Scientist: The target is a THIF-type NAD/FAD binding fold domain-containing protein from Neognathae.

Target sequence: RQRSAGEGGGNSEMIKAELLTLTECFCHRLRASRVLLVGMKGLGAEVAKNLILAGVKGLTMLDHQQVSAEDTRAQFLIPAGSLGRNRAEASLERAQNLNPMVDVKADAESVESKPEEFFTQFDAVRAAGGEKGRRRRGLLTYS

Starting nanobody, with both chains numbered sequentially: EVQLVESGGGVVQPGGSLRLSCVASRITVRDNNMAWYRQTPGNQRDWLATIYKDGEIYYADSVKGRFTVSRDNAKNTVYLQMNSLRPEDTALYYCRDYRYDYWGQGTLVTVSS

Co-folded model of the target and the binder:
């Protein structure tokens, strides 16, 4: 069973849940919102596509991992011949082409290496795929 | 990590008022969009109000005119002032942070004679 078919049932529900939480967060502010999306596996690509087509102000795709063979069949933003490239960087051109009005960026570093101030530039920070049980927030300055 | 702690819930008669507090730690309420929700047994959480970081506030129709959101940035606290309370306002009330999608544990409000 192809990833889109068998895993698509579960992934489709997870994509809807991720988009619903982000839609609630943005409500009247979608075009003014900047999102950090951690993880550019297949689920991450679907979330990214929906945010970009919806017209957020900016999307930063953060992923430190390399394109695997699985990613080439499960991640539609990754061009042929991308095996071994950074996964976020490999996704960038296709993501930008979905809606040129959206400020789309790729970041190849790990979420754990980011200083707290990196996260404050985003209105929403969400992790997609893989490490659902772990929080992807940076440490925030206590005030 | 990020913590949101609601308080101020209790038992009140119809027509009464309560003020709920949500104290945040490891996140600054001034810089984040914050919201209030409530939940009755067997139902999904209902959105009540959002205060955006720029100070703009939106309310659900069901509470507009009766509930008021405010914040005190110095105390890192968001408030929900609830007036003209009705029995249907009985619920567990939650504070939510939109940047990281954290929720508090809730504070119980019971409106009954």
């Amino acid at each position: 069973r192809q990833r889109s078919a068998g895993e698509g049932g579960g992934n489709s529900e997870m994509i809807k849940a991720e988009l619903l939480t982000l839609t609630e967060c943005f409500c009247h502010r979608l075009r003014a919102s900047r999102v950090l999306l951690v993880g550019m596996k297949g689920l991450g690509a679907e979330v990214a596509k929906n945010l970009i087509l919806a017209g957020v102000k900016g999307l930063t795709m953060l992923d430190h991992q390399q394109v695997s063979a699985e990613d080439t069949r499960a991640q539609f933003l990754i061009p042929a011949g991308s095996l071994g490239r950074n996964r976020a960087e490999a996704s960038l051109e296709r993501a930008q082409n979905l809606n040129p009005m959206v400020d789309v960026k790729a970041d190849a570093e790990s979420v754990e290496s980011k200083p707290e101030e990196f996260f404050t530039q985003f209105d929403a920070v969400r992790a997609a795929g893989g490490e659902k049980g772990r929080r992807r927030r940076g440490l925030l300055t206590y005030s | 990590e990020v913590q949101l702690v609601e308080s101020g819930g209790g038992v009140v008669q119809p027509g009464g008022s309560l003020r709920l507090s949500c104290v945040a730690s490891r996140i600054t309420v001034r810089d984040n969009n914050m919201a209030w929700y409530r939940q009755t047994p067997g139902n999904q959480r209902d959105w009540l109000a959002t205060i955006y970081k720029d100070g703009e506030i939106y309310y659900a129709d069901s509470v507009k005119g009766r509930f008021t959101v405010s914040r005190d940035n110095a105390k890192n606290t968001v408030y929900l002032q609830m007036n003209s309370l009705r029995p249907e306002d009985t619920a567990l009330y939650y504070c939510r942070d939109y940047r990281y999608d954290y929720w508090g544990q809730g504070t119980l409000v019971t409106v009954s004679s």

All structures and binding outcomes here are computed predictions, not assay measurements.

What happens with tyrosine 52 to isoleucine in the binder's CDR2, together with arginine 99 to lysine in CDR3?

Colleague: Tyr52 rests against target Arg29, while Arg99 hydrogen-bonds to the target backbone at Thr120 and Phe122. The pair is predicted to be strongly deleterious. No reliable pose emerges, and the two effects cannot be separated.

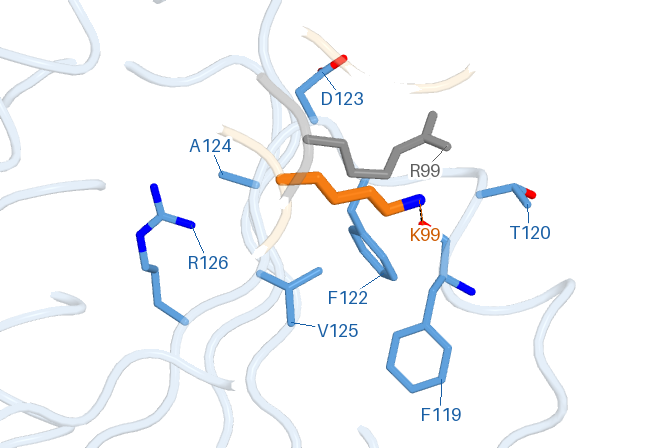
Arginine 99 to lysine, with the old side chain gray, the new one orange, and target residues including Thr120 and Phe122 blue. Here and below, any dashes link polar atoms that lie close in one sampled model; only those that persist from model to model count as bonds in the text.

Scientist: What about glutamate 56 to tryptophan in CDR2?

Colleague: Glu56 forms a salt bridge with target Arg29. This mutant comes out far behind in the prediction. Its placement is uncertain, but a bulky, uncharged ring is presumably a poor substitute for a carboxylate beside arginine.

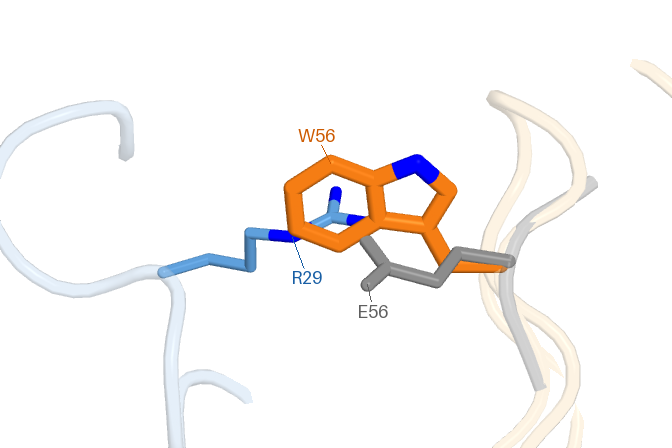
Glutamate 56 to tryptophan, overlaid on the parent's pose beside target Arg29.

Scientist: And tyrosine 58 to serine in CDR2, with arginine 96 to isoleucine in CDR3?

Colleague: Tyr58 lies against target His28, and Arg96 pairs with target Glu24. The combination is predicted to be highly deleterious and yields no dependable pose. Losing the ring, the charge or both could be responsible.

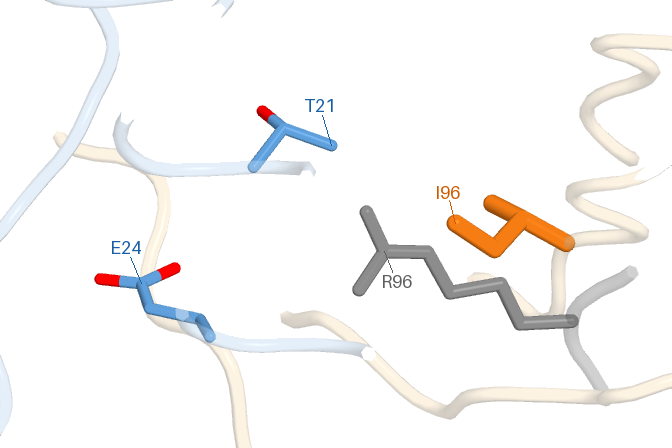
Arginine 96 to isoleucine near target Thr21 and Glu24.

Scientist: How do arginine 99 to glutamine and tyrosine 100 to phenylalanine fare together?

Colleague: Besides making its hydrogen bonds, Arg99 contacts target Thr120 and Asp123, while its CDR3 neighbor Tyr100 meets target Phe119, Val125 and Leu140. The prediction puts this mutant far behind. Glutamine is shorter and uncharged, and phenylalanine lacks a hydroxyl, but without a trustworthy pose the cause stays open.

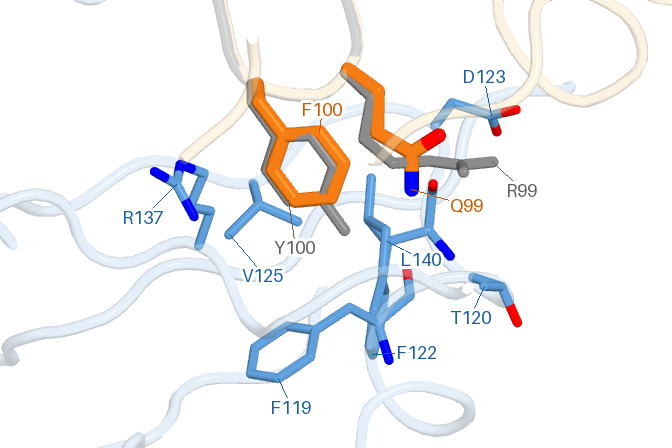
Arginine 99 to glutamine and tyrosine 100 to phenylalanine, overlaid on the parent's pose near target Phe119, Thr120 and Val125.

Scientist: What does tyrosine 98 to valine do in CDR3?

Colleague: Tyr98 touches target Cys25, and its backbone hydrogen-bonds to target Arg126. The mutation is predicted to be beneficial, so this mutant becomes the parent. Val98 keeps both interactions and adds target Phe26. The pose shifts, bringing binder Tyr37 and Trp47 against target Cys25 and Glu24, respectively, and binder Tyr52 into a hydrogen bond with the Cys25 backbone. Binder Lys53 and Arg96 lose their salt bridges. The compact valine may allow a closer fit that outweighs those losses.

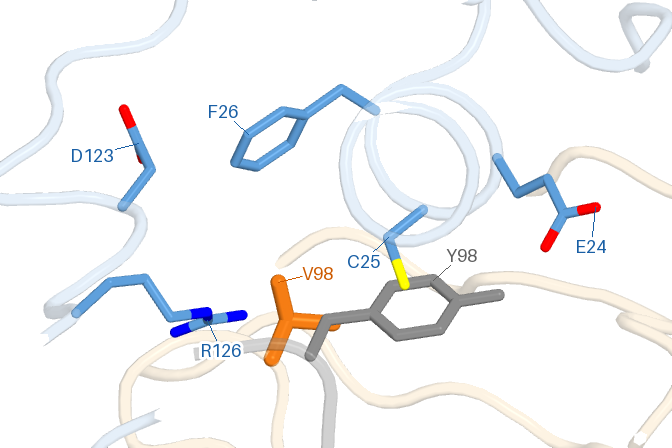
Tyrosine 98 to valine beside target Cys25, Phe26 and Arg126.

Scientist: How about arginine 96 to phenylalanine with tyrosine 102 to glutamate, both in CDR3?

Colleague: Arg96 now sits against target Cys25, near the like charge of target Arg126, and Tyr102 only grazes target Arg137. This mutant comes out ahead in the prediction, and both mutations carry forward. In another shifted pose, Phe96 contacts target Thr21 and Cys25, while Glu102 brushes target Arg136. Binder Lys53 regains its salt bridge to target Asp123, though binder Tyr100 leaves target Val125. Trading repulsion for nonpolar packing plausibly helps, but neither mutation can be credited alone.

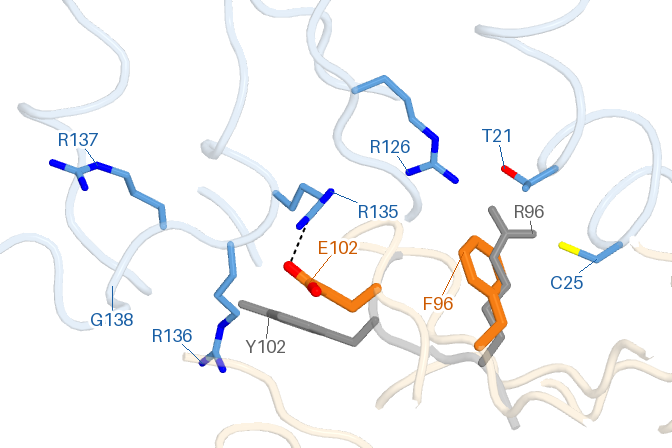
Arginine 96 to phenylalanine and tyrosine 102 to glutamate, with target Thr21, Cys25, Arg126, Arg136 and Arg137.

Scientist: And aspartate 101 to glycine, in the same loop?

Colleague: Asp101 leans on target Arg126. The change is predicted to be beneficial and joins the parent. Gly101 hardly reaches Arg126, but binder Tyr52 gains a hydrogen bond to the target's Phe26 backbone, binder Tyr58 meets target Cys27, and binder Tyr100 returns to target Val125. Some packing on Phe26 disappears, as does the binder's Lys53 salt bridge. Glycine's small size or flexibility may let the loop settle better.

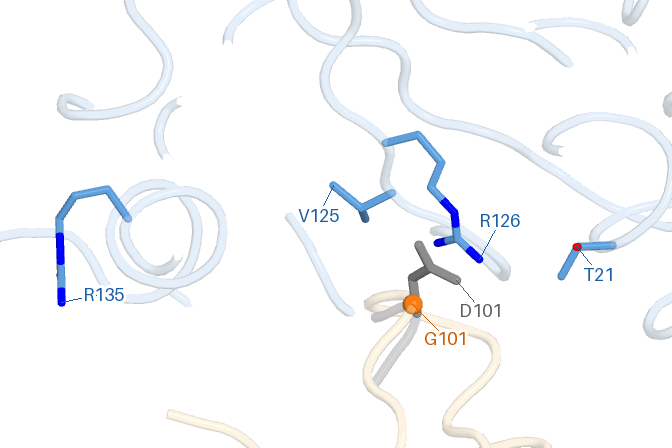
Aspartate 101 to glycine near target Val125 and Arg126.

Scientist: What comes of tyrosine 52 to tryptophan?

Colleague: Tyr52 now hydrogen-bonds to the target backbone at Cys25 and Phe26 and rests on Arg29. The mutation is predicted to be neutral, so the parent stays. Trp52 lacks those bonds but lies against target Phe26 and Arg29, and binder Tyr58 gains a hydrogen bond to Arg29. The broader ring may repay in packing what it loses in polar contacts.

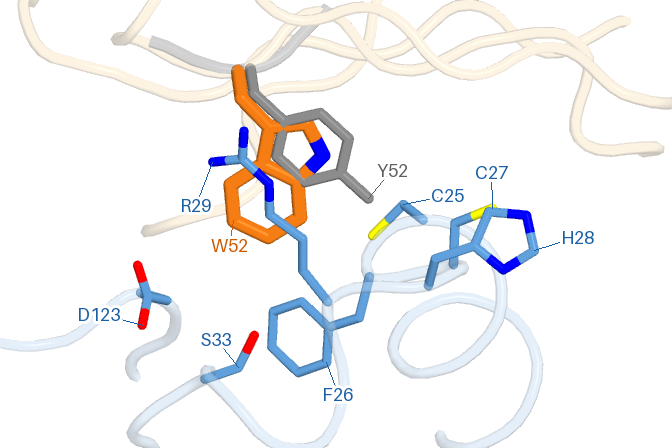
Tyrosine 52 to tryptophan beside target Cys25, Phe26 and Arg29.

Scientist: What about tyrosine 52 to arginine with glycine 101 to aspartate?

Colleague: Tyr52 has those same contacts, and Gly101 just skims target Arg126. This mutant comes out far behind in the prediction. Arg52 loses the hydrogen bonds and sits near the positive target Arg29, while Asp101 touches Arg126 but approaches the negative target Glu18. Repulsion at either site could contribute, as could undoing the earlier glycine gain.

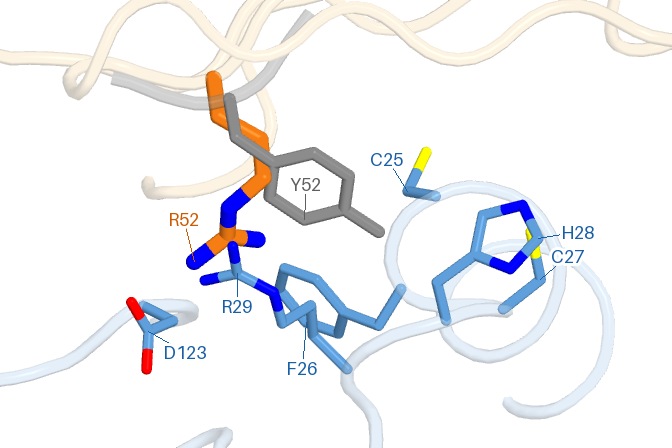
Tyrosine 52 to arginine near target Cys25, Phe26 and Arg29.

Scientist: How does phenylalanine 96 to tryptophan fare?

Colleague: Phe96 covers Thr21 and Cys25 on a target helix. The mutation is predicted to be deleterious. Trp96 keeps both and reaches target Leu22, but binder Tyr37 loses its hydrogen bond to target Glu24 and its packing on Cys25. The larger ring may crowd this framework neighbor.

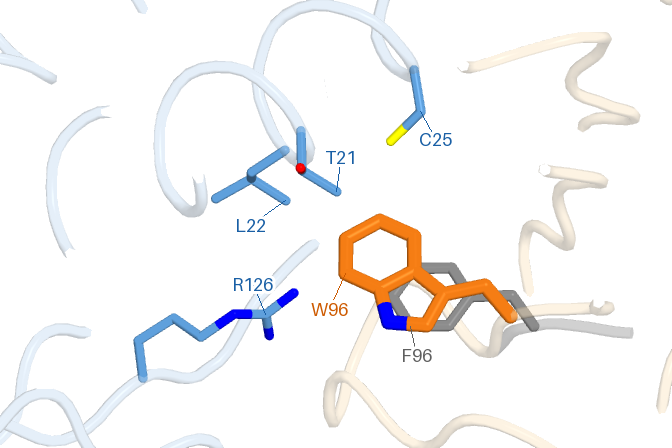
Phenylalanine 96 to tryptophan with target Thr21, Leu22 and Cys25.

Scientist: And arginine 99 to isoleucine?

Colleague: The Arg99 side chain engages target Thr120, Phe122 and Asp123, while its backbone bonds to Val125 and Arg126 on a target strand. The change is predicted to be strongly deleterious. Ile99 preserves the strand bonds but none of the other contacts, suggesting that arginine's reach and hydrogen-bond donors matter greatly.

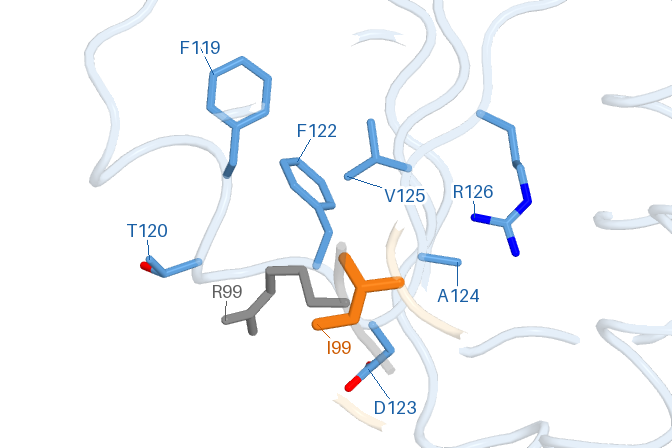
Arginine 99 to isoleucine with target Thr120, Phe122, Asp123 and Val125.

Scientist: What happens with glycine 101 to tyrosine?

Colleague: Gly101 makes only glancing contact with target Arg126. The mutant comes out behind in the prediction. Tyr101 touches target Glu18, Thr21, Leu22 and Arg126, yet the backbones of binder Val98 and Arg99 lose their hydrogen bonds to Arg126. The added bulk seems to disrupt interactions worth more than its own.

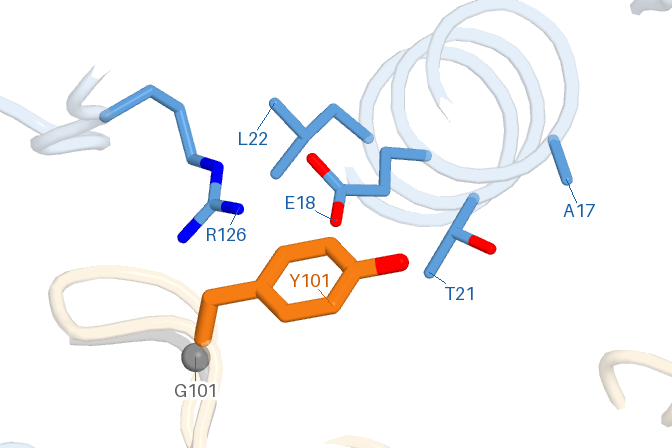
Glycine 101 to tyrosine among target Glu18, Thr21, Leu22 and Arg126.

Scientist: How about tyrosine 58 to arginine plus phenylalanine 96 to asparagine?

Colleague: Tyr58 lies along target Cys27 and His28, and Phe96 against target Thr21 and Cys25. The pair falls far behind in the prediction, with no convincing placement. Removing two packing rings is a plausible cause, though their shares are unknown.

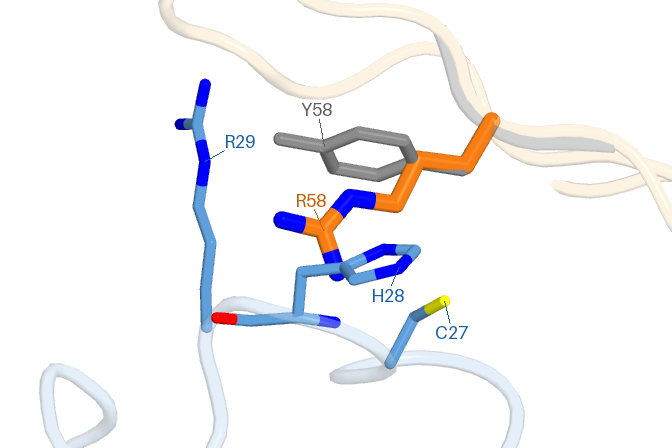
Tyrosine 58 to arginine, overlaid on the parent's pose beside target Cys27, His28 and Arg29.

Scientist: And threonine 50 to arginine with aspartate 54 to glutamate, both in CDR2?

Colleague: Thr50 hydrogen-bonds to the target's Cys25 backbone, and Asp54 forms a salt bridge with target Arg29. Together the mutations are predicted to be deleterious. Glu54 keeps the bridge. Arg50 bonds to the target's Glu24 backbone instead and touches Cys25 and Cys27, while binder Tyr58 loses Cys27. Crowding by arginine is possible, but its effect is not isolated.

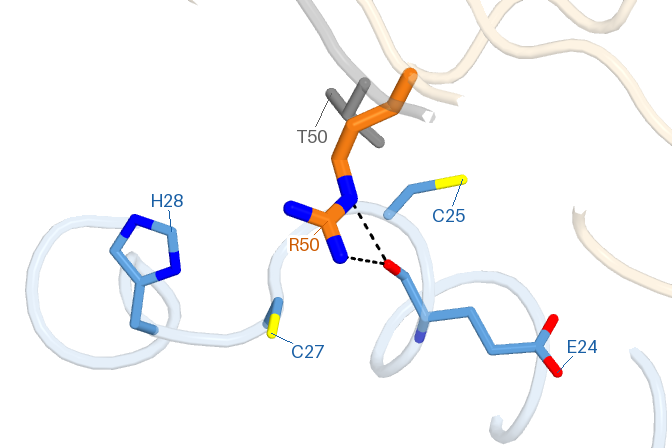
Threonine 50 to arginine near target Glu24, Cys25 and Cys27.

Scientist: What does tyrosine 52 to serine do?

Colleague: Tyr52 spans the target from the Cys25 and Phe26 backbone to Arg29. This mutant comes out far behind in the prediction. Ser52 merely brushes target Cys27, binder Asp54 loses its bridge to Arg29, and binder Tyr58 leaves target His28. Since tryptophan is tolerated, the aromatic ring probably matters more than the hydroxyl.

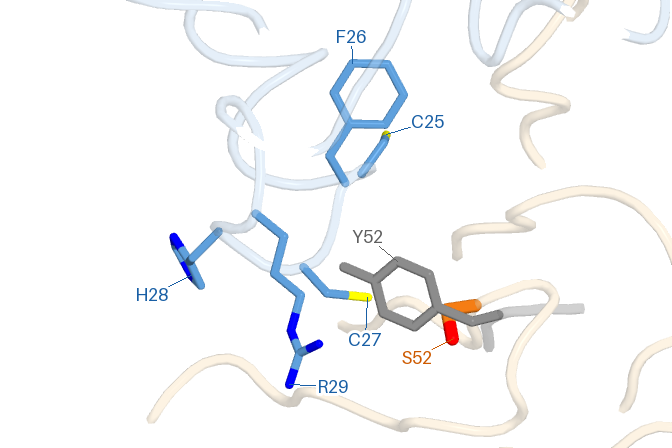
Tyrosine 52 to serine beside target Cys25, Phe26, Cys27 and Arg29.

Scientist: Which design is best overall?

Colleague: The one combining tyrosine 98 to valine, arginine 96 to phenylalanine, tyrosine 102 to glutamate and aspartate 101 to glycine. It comes out far ahead of the start in the prediction, with a confidently modelled interface.

Final sequence: EVQLVESGGGVVQPGGSLRLSCVASRITVRDNNMAWYRQTPGNQRDWLATIYKDGEIYYADSVKGRFTVSRDNAKNTVYLQMNSLRPEDTALYYCFDVRYGEWGQGTLVTVSS

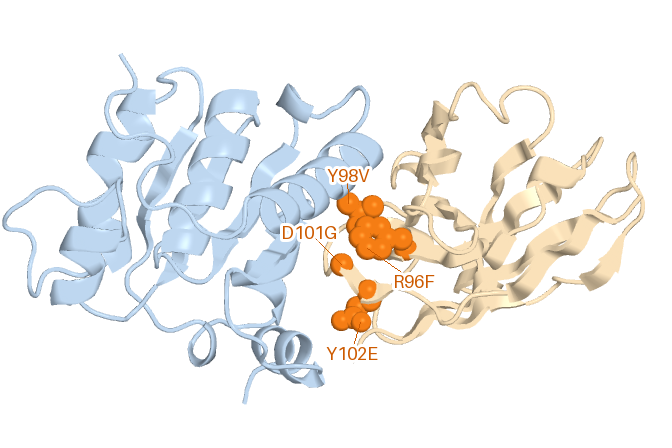
The final complex, with the target pale blue, the binder pale orange and the mutated side chains as orange spheres.

Scientist: So what does this target want from a binder?

Colleague: Around target Thr21, Cys25 and Phe26, the predictions favor nonpolar side chains of fitting size, binder Phe96 and Val98, supported by framework Tyr37 and Trp47. Along target Phe119 to Arg126, they favor binder Arg99 for its hydrogen bonds, Tyr100 for packing and Gly101 to leave room. Around target Cys25 to Arg29, they favor an aromatic residue at binder position 52, alongside Thr50, Tyr58 and the acidic Asp54 and Glu56.

They disfavor replacing binder Arg99, losing the ring at 52, and adding bulk at 56, 96 or 101. Positive charges near target Arg29 or Arg126 also look worth avoiding, as does extra packing that costs the backbone bonds to Arg126.